Q: The target is preprotein translocase subunit SecB: MIDLEKTMVREIKYVNKLGDNATINLESSIKYDSNYNKKEQQSLGKVFLKVGDEDGKKDFYLSIEFHGVFHVDEDLEADVVSNETYKLLYPHLQAYVSSVTALSGIPPLRLPSFQ

The starting nanobody, numbered sequentially along its chain, is: QVQLQESGGGLVQAGGSLRLSCAASGGSFFLGTMGWFRQAPGKEREFVAASNWNGGSTYYADSVRGRFTISRDNAKNTVYLEMNSLKPEDTAVYYCAADRWFNTRGFQTTEDTFWGQGTQVTVSS

Modelled complex:
């Protein structure tokens, strides 16, 4: 069994300079790092999200470092823990991104679901 | 260190089919994108197909769309390329590639992209 015990936003950068009637196609990228400590029965998952282009001249940019702490009470391989913890953590990132963008005054940004 | 192992290459007649496999091993890294590139003699390496981990995003070069199918088994960290209706111009060394990032535009290679050693596919007339 793998349980998500805690989530944390460790870093967020957000720039919205879009005009009121702007329409853009936002590109996003995601990286995931998983650090599994089998002895401690704990895993730390880190999701790095980038939307837009921080280094470009885009009028929209969102970057998030999002963490999850997991309890792992099974004898699992590291790659299994990495894949399963990502599945558990990603919906929380989706919810956070939707909320942050909606509260900033634009239609919510909806990251694609995995299935 | 991630290691990529290709298999399934070989010699086939035009119109035939081959299935390439590539398994990733050697770490706990999440591989956001896995895919295939190819290099024919005297040509630059070109993109063939990619699959993102997110369960449905696949990308194809125009030259292979409709003939090649990429699929991915995330539990095994393995990507497959089913190549149908093969033509002599598909002759190349096919390289498996993987990156820890995925994005919505397809496979954008970086200095951190992992590469396999390649497998030869030869399509005879």
């Amino acid at each position: 069994m793998i349980d998500l015990e805690k989530t944390m936003v460790r870093e967020i950068k957000y720039v919205n300079k879009l005009g009121d009637n702007a329409t853009i196609n936002l590109e996003s990228s995601i990286k995931y790092d998983s650090n599994y400590n089998k002895k401690e029965q704990q895993s730390l998952g880190k999701v790095f999200l980038k939307v837009g282009d921080e280094d470009g001249k885009k009028d929209f940019y969102l970057s998030i470092e999002f963490h999850g702490v997991f309890h792992v009470d099974e004898d699992l391989e590291a790659d299994v823990v990495s894949n399963e913890t990502y599945k558990l953590l990603y919906p929380h990132l989706q919810a956070y991104v939707s909320s942050v963008t909606a509260l900033s005054g634009i239609p919510p940004l909806r990251l694609p679901s995995f299935q | 260190q991630v290691q990529l192992q290709e298999s399934g290459g070989g010699l086939v007649q035009a119109g035939g089919s081959l299935r390439l496999s590539c398994a990733a091993s050697g770490g706990s890294f999440f591989l956001g994108t896995m895919g295939w590139f190819r290099q024919a003699p005297g040509k630059e390496r070109e993109f063939v197909a990619a699959s993102n981990w997110n369960g449905g995003s696949t990308y194809y070069a125009d030259s292979v769309r409709g003939r090649f199918t990429i699929s991915r088994d995330n539990a095994k960290n393995t990507v497959y390329l089913e190549m149908n209706s093969l033509k002599p111009e598909d002759t190349a060394v096919y390289y498996c590639a993987a990156d820890r990032w995925f994005n919505t535009r397809g496979f954008q290679t970086t200095e951190d992209t992992f590469w396999g050693q390649g497998t030869q596919v030869t399509v005879s007339s």

A: All structures and binding outcomes here are computed predictions, not measurements.

Q: Does T to K at position 104, in CDR3, make the nanobody bind better?

A: No, it is predicted to bind worse. Neither version can be placed reliably on the target, so contacts offer no explanation. The starting design remains the running best.

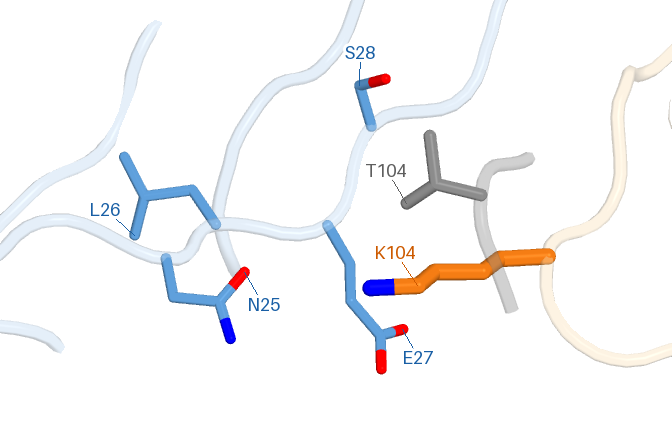
T to K at position 104, with the old side chain gray, the new one orange, and target N25, L26, E27 and S28 blue. These views use one predicted model apiece and draw its polar contacts as dashes; the discussion ignores those that don't recur across predictions.

Q: Does the candidate with T to S at position 110 bind less well than the running best?

A: No, it is predicted to bind better, and the mutation is kept. The complex now has a credible modelled arrangement, but this CDR3 serine makes no consistent target contact, leaving the gain unexplained.

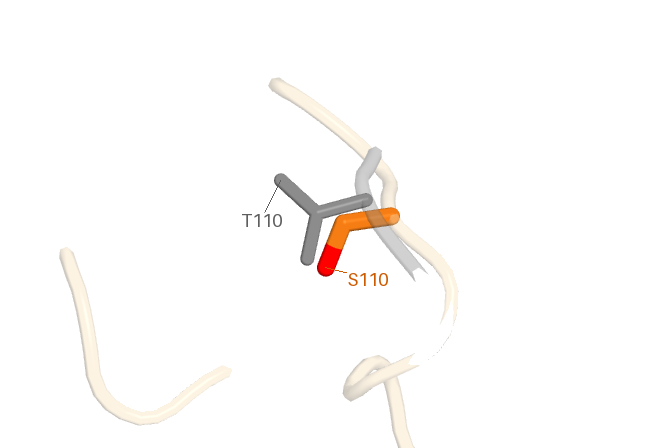
T to S at position 110, with no target residue near enough to show.

Q: Does F to M at position 102 make the binder stickier?

A: Yes, far stickier in the prediction, and this becomes the running best. Both residues lie against target I30 and form a backbone hydrogen bond with it. Methionine also reaches target Y86, while binder T104 stops packing against target S28. A flexible hydrophobic chain may fit here better than a rigid ring.

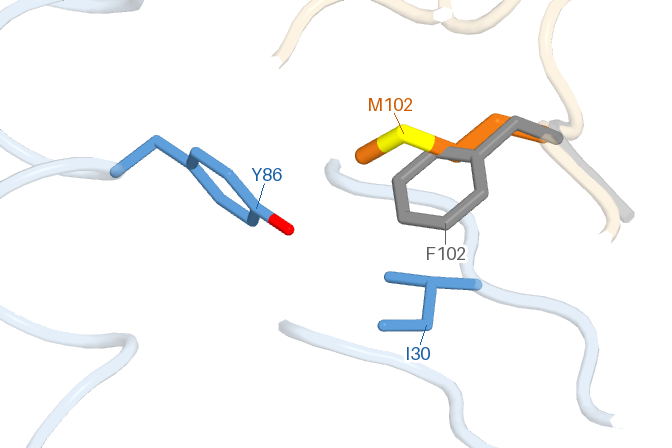
F to M at position 102, with target I30 and Y86.

Q: Do N to F at position 54 and S to K at position 57, both in CDR2, reduce affinity?

A: Yes, predicted affinity falls. Residue 54 moves from target F114 to N83 and Y86, while residue 57 has no lasting contact either way. New contacts elsewhere, including a backbone hydrogen bond from binder G55 to target F114, make the loss hard to explain.

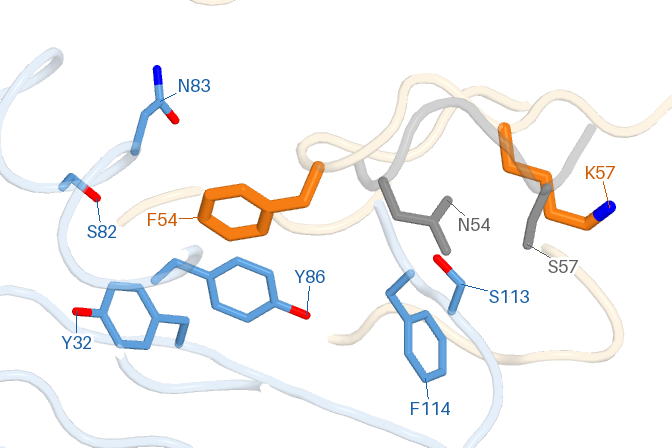
N to F at position 54 and S to K at position 57, with target N83, Y86 and F114.

Q: Does N to F at position 54 alone weaken the binder's hold?

A: Yes, the modelled hold is weaker. The ring lies against target Y86, F114 and Q115, but binder W53 loses target Y86 and K87, and binder M102 also loses Y86. The neighboring aromatic residues may be competing for one surface.

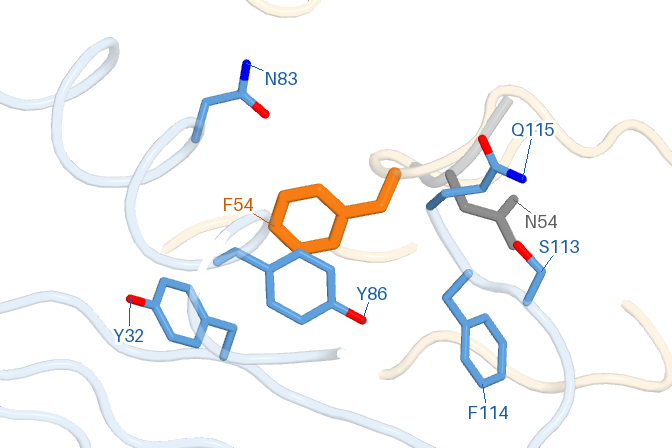
N to F at position 54, with target Y86, F114 and Q115.

Q: Does S to N at position 28, in CDR1, improve binding?

A: No, predicted binding stays about the same. Serine has no regular partner and asparagine only grazes target A78, suggesting a peripheral position. Serine stays.

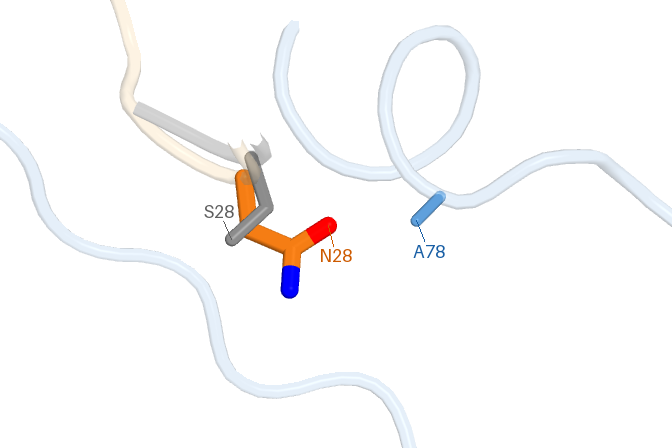
S to N at position 28, with target A78.

Q: Does the candidate with G to P at position 32 and R to K at position 100 bind less well?

A: Yes, it is predicted to bind far less well. In CDR3, lysine still rests against target K31 but lacks arginine's salt bridge to target D33. Binder W53 loses its hydrogen bond to target N83, and binder M102 loses target Y86. Residue 32 makes no stable contact in either form, though proline could distort CDR1. Either mutation might be responsible.

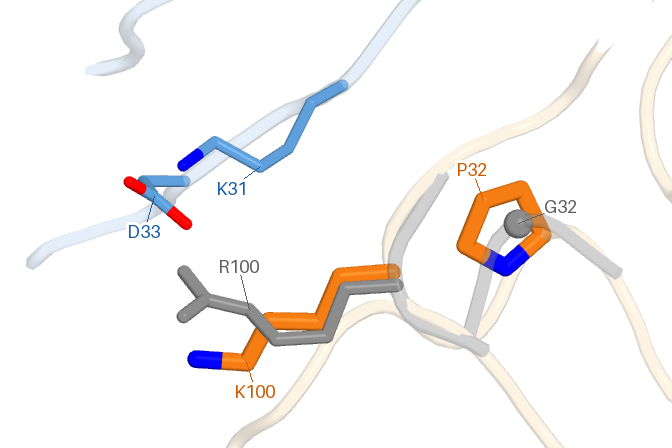
G to P at position 32 and R to K at position 100, with target K31 and D33.

Q: Do G to L at position 56 and T to L at position 104 make the binder stickier?

A: No, the prediction is much less sticky. L56 packs against target Q115, which glycine only brushed, and L104 against target S28 and P112. The backbone pairing with S28 survives, but threonine's side-chain hydrogen bond to that backbone disappears, as does the bond from binder N103 to target S29. Added packing may not repay those polar losses.

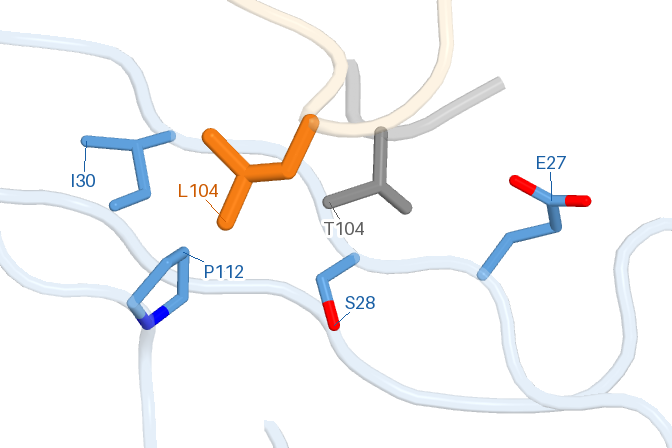
T to L at position 104, with target S28 and P112.

Q: Do M to H at position 102 and T to L at position 104 reduce affinity?

A: Yes, computed affinity drops sharply. Histidine retains methionine's contacts and adds a hydrogen bond to target Y86. Leucine touches target S28, I30 and P112 but again cannot supply threonine's hydroxyl bond, and binder R105 loses its packing against target E27. The shared leucine is a suspect, though a polar histidine beside I30 could also cost something.

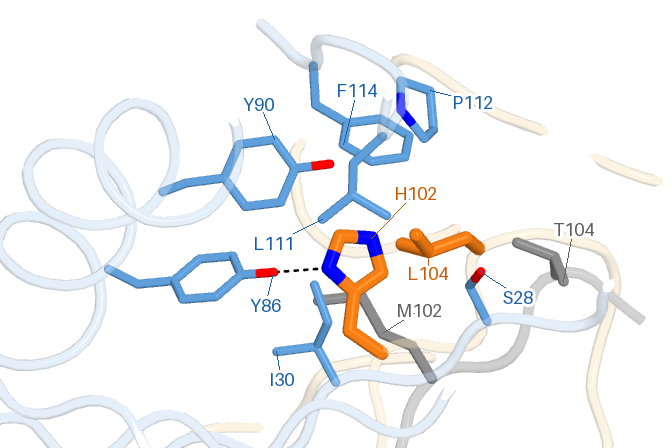
M to H at position 102 and T to L at position 104, with target S28, I30, Y86 and P112.

Q: Does W to K at position 53 loosen the hold?

A: Yes, the predicted hold is reduced. Lysine preserves the hydrogen bond to target N83 but gives up tryptophan's packing against target N83, Y86, K87 and F114. Binder N54 now meets Y86, but its small amide is probably a poor substitute for a broad ring.

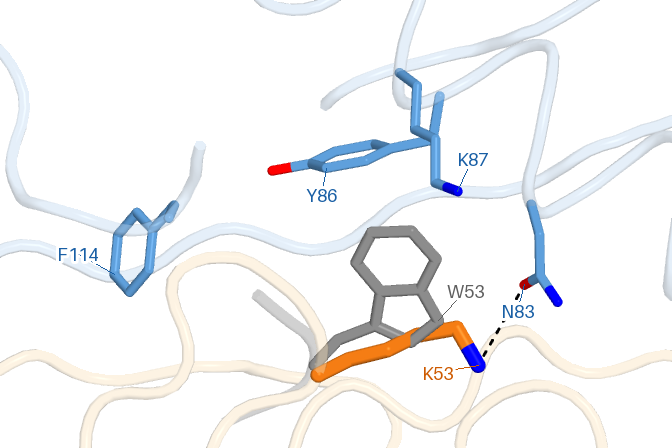
W to K at position 53, with target N83, Y86, K87 and F114.

Q: Do M to I at position 102 and T to A at position 104 improve binding?

A: No, predicted binding is far worse. Both backbone hydrogen bonds persist, but isoleucine touches target I30 without reaching Y86. Alanine meets target E27 yet lacks the side-chain bond to target S28. Both losses plausibly matter, and this pair cannot separate them.

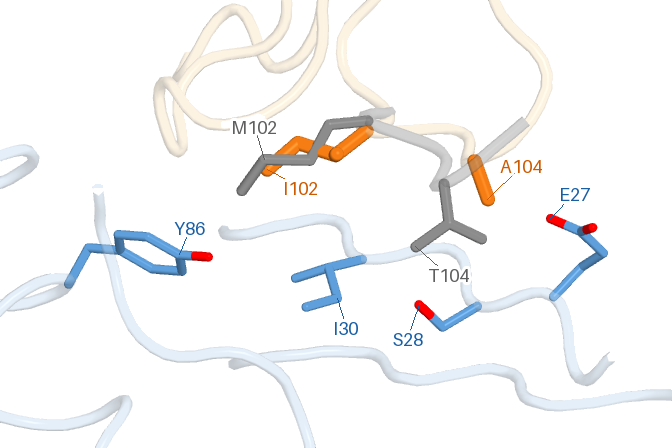
M to I at position 102 and T to A at position 104, with target E27, S28, I30 and Y86.

Q: Does the candidate with N to H at position 103 bind less well than the running best?

A: No, it is expected to bind about as well, and it is not kept. Histidine adds packing against target S29 and maintains asparagine's hydrogen bond to it, so the two seem to serve similarly.

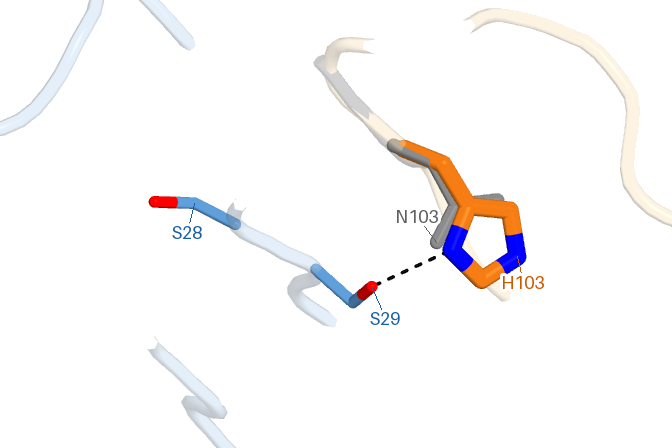
N to H at position 103, with target S28 and S29.

Q: Does G to R at position 56 make the binder stickier?

A: No, it is modelled as about equally sticky, so glycine stays. Arginine turns a glancing contact into a hydrogen bond with the backbone of target Q115, while binder N54 trades target F114 for S113 and Q115. Rearranging contacts at this chain end may bring little net benefit.

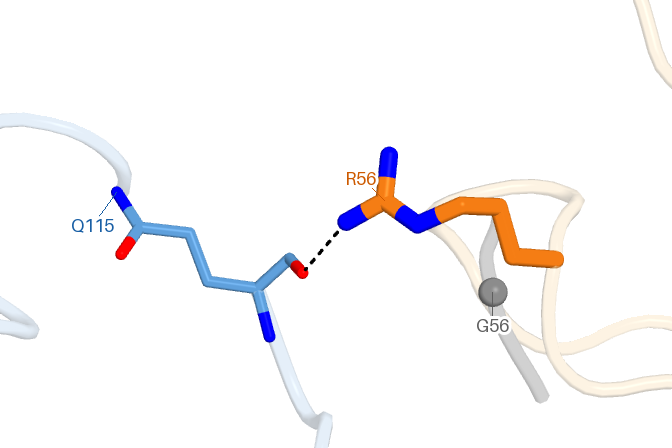
G to R at position 56, with target Q115.

Q: Do S to K at position 57 and R to K at position 100 reduce affinity?

A: No, predicted affinity is about unchanged, and neither is adopted. Residue 57 still has no steady partner, and K100 keeps target K31 while losing the salt bridge to target D33. That bridge appears dispensable, which points toward proline at binder position 32 in the earlier large loss, without isolating it.

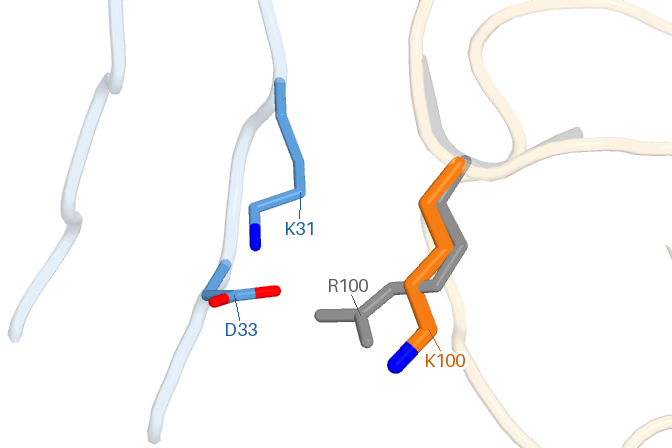
R to K at position 100, with target K31 and D33.

Q: Does R to S at position 105 weaken the hold?

A: No, the computed hold is much the same, and arginine stays. Serine still contacts target E27 but loses the salt bridge to target E54. Perhaps water competes well for these charges, making their pairing worth little.

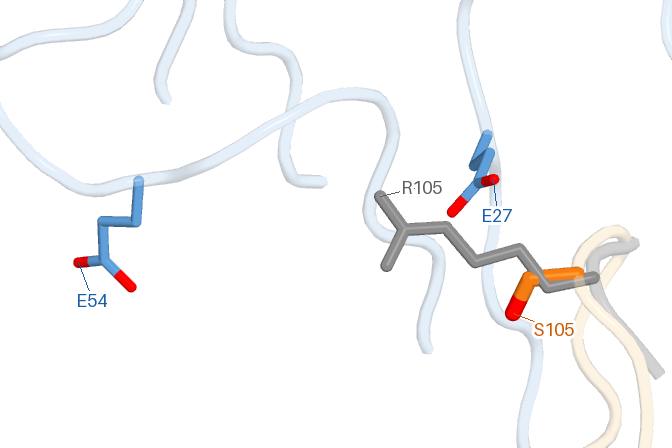
R to S at position 105, with target E27 and E54.

Q: Do W to K at position 53 and N to F at position 54 together improve binding?

A: Yes, predicted binding goes up, making this the running best although each mutation alone is unfavorable. K53 keeps the hydrogen bond to target N83. F54 leaves asparagine's partner, target F114, and covers target N83, Y86, K87 and Q115, much of tryptophan's former surface. Binder G55 gains a backbone hydrogen bond to target Q115, while binder M102 and T104 add packing against target F114 and P112, respectively. The likely explanation is that lysine makes room and phenylalanine replaces the missing ring.

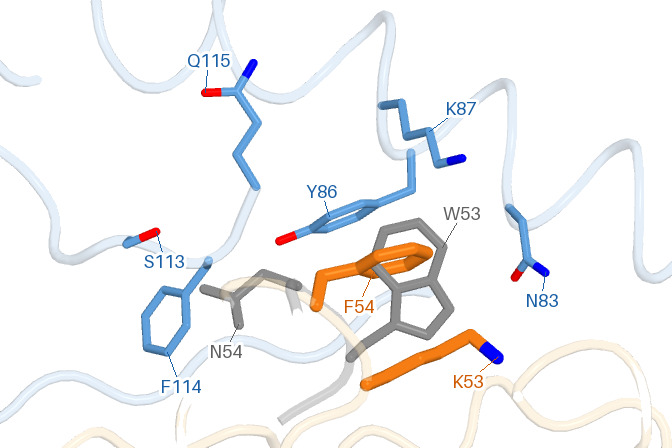
W to K at position 53 and N to F at position 54, with target N83, Y86, K87 and Q115.

Q: Does the candidate with F to Y at position 54 and N to D at position 103 bind less well?

A: No, it is predicted to bind about as well, and neither mutation is kept. Tyrosine still covers target Y86, K87 and Q115 and forms a hydrogen bond with target N83. Aspartate touches target S29 without the former hydrogen bond. Binder T104 gains a hydrogen bond to target E27, while binder M102 loses target Y86. These changes may offset one another.

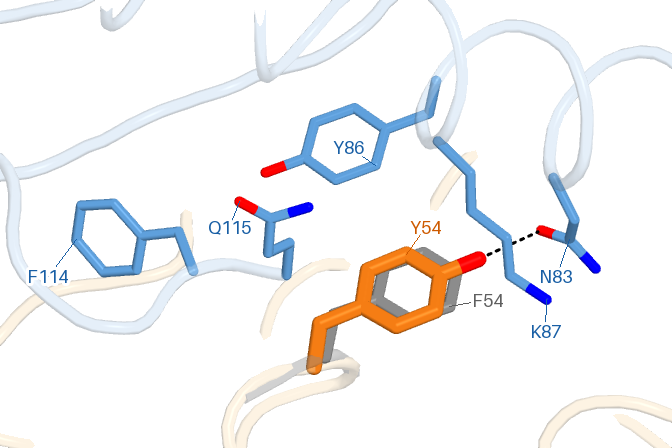
F to Y at position 54, with target N83, Y86, K87 and Q115.

Q: Which design is best overall?

A: It carries T to S at position 110, F to M at position 102, W to K at position 53 and N to F at position 54. It has a confidently modelled interface and is predicted to bind far better than the start.

Its sequence is: QVQLQESGGGLVQAGGSLRLSCAASGGSFFLGTMGWFRQAPGKEREFVAASNKFGGSTYYADSVRGRFTISRDNAKNTVYLEMNSLKPEDTAVYYCAADRWMNTRGFQTSEDTFWGQGTQVTVSS

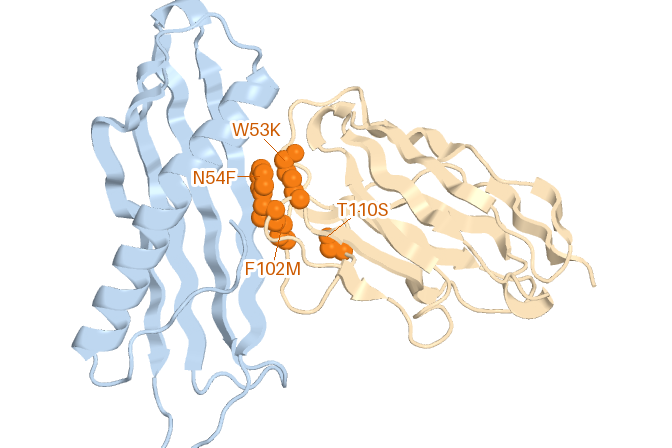
The final complex, with the target pale blue, the binder pale orange and the mutated side chains as orange spheres.

Q: What does this target want from a binder?

A: The predictions favor a CDR3 that pairs its backbone with the target strand at S28 and I30. Methionine suits binder position 102, reaching target I30, Y86 and F114, and threonine suits 104, apparently through its hydroxyl bond. Binder W101 covers target S29, I30, K31, F48 and K50, and binder F30 meets target Y32 and Y86, though neither is varied.

In CDR2, they favor one aromatic ring against the target helix at Y86 and K87, best placed at binder position 54 with lysine at 53 bonding to target N83. Serine is preferred at binder position 110 for unclear reasons, while the salt bridges from 100 and 105 seem optional.

They disfavor rings at both 53 and 54, or at neither. Replacing T104 and putting proline at 32 also look best avoided, although that evidence comes mostly from paired mutations.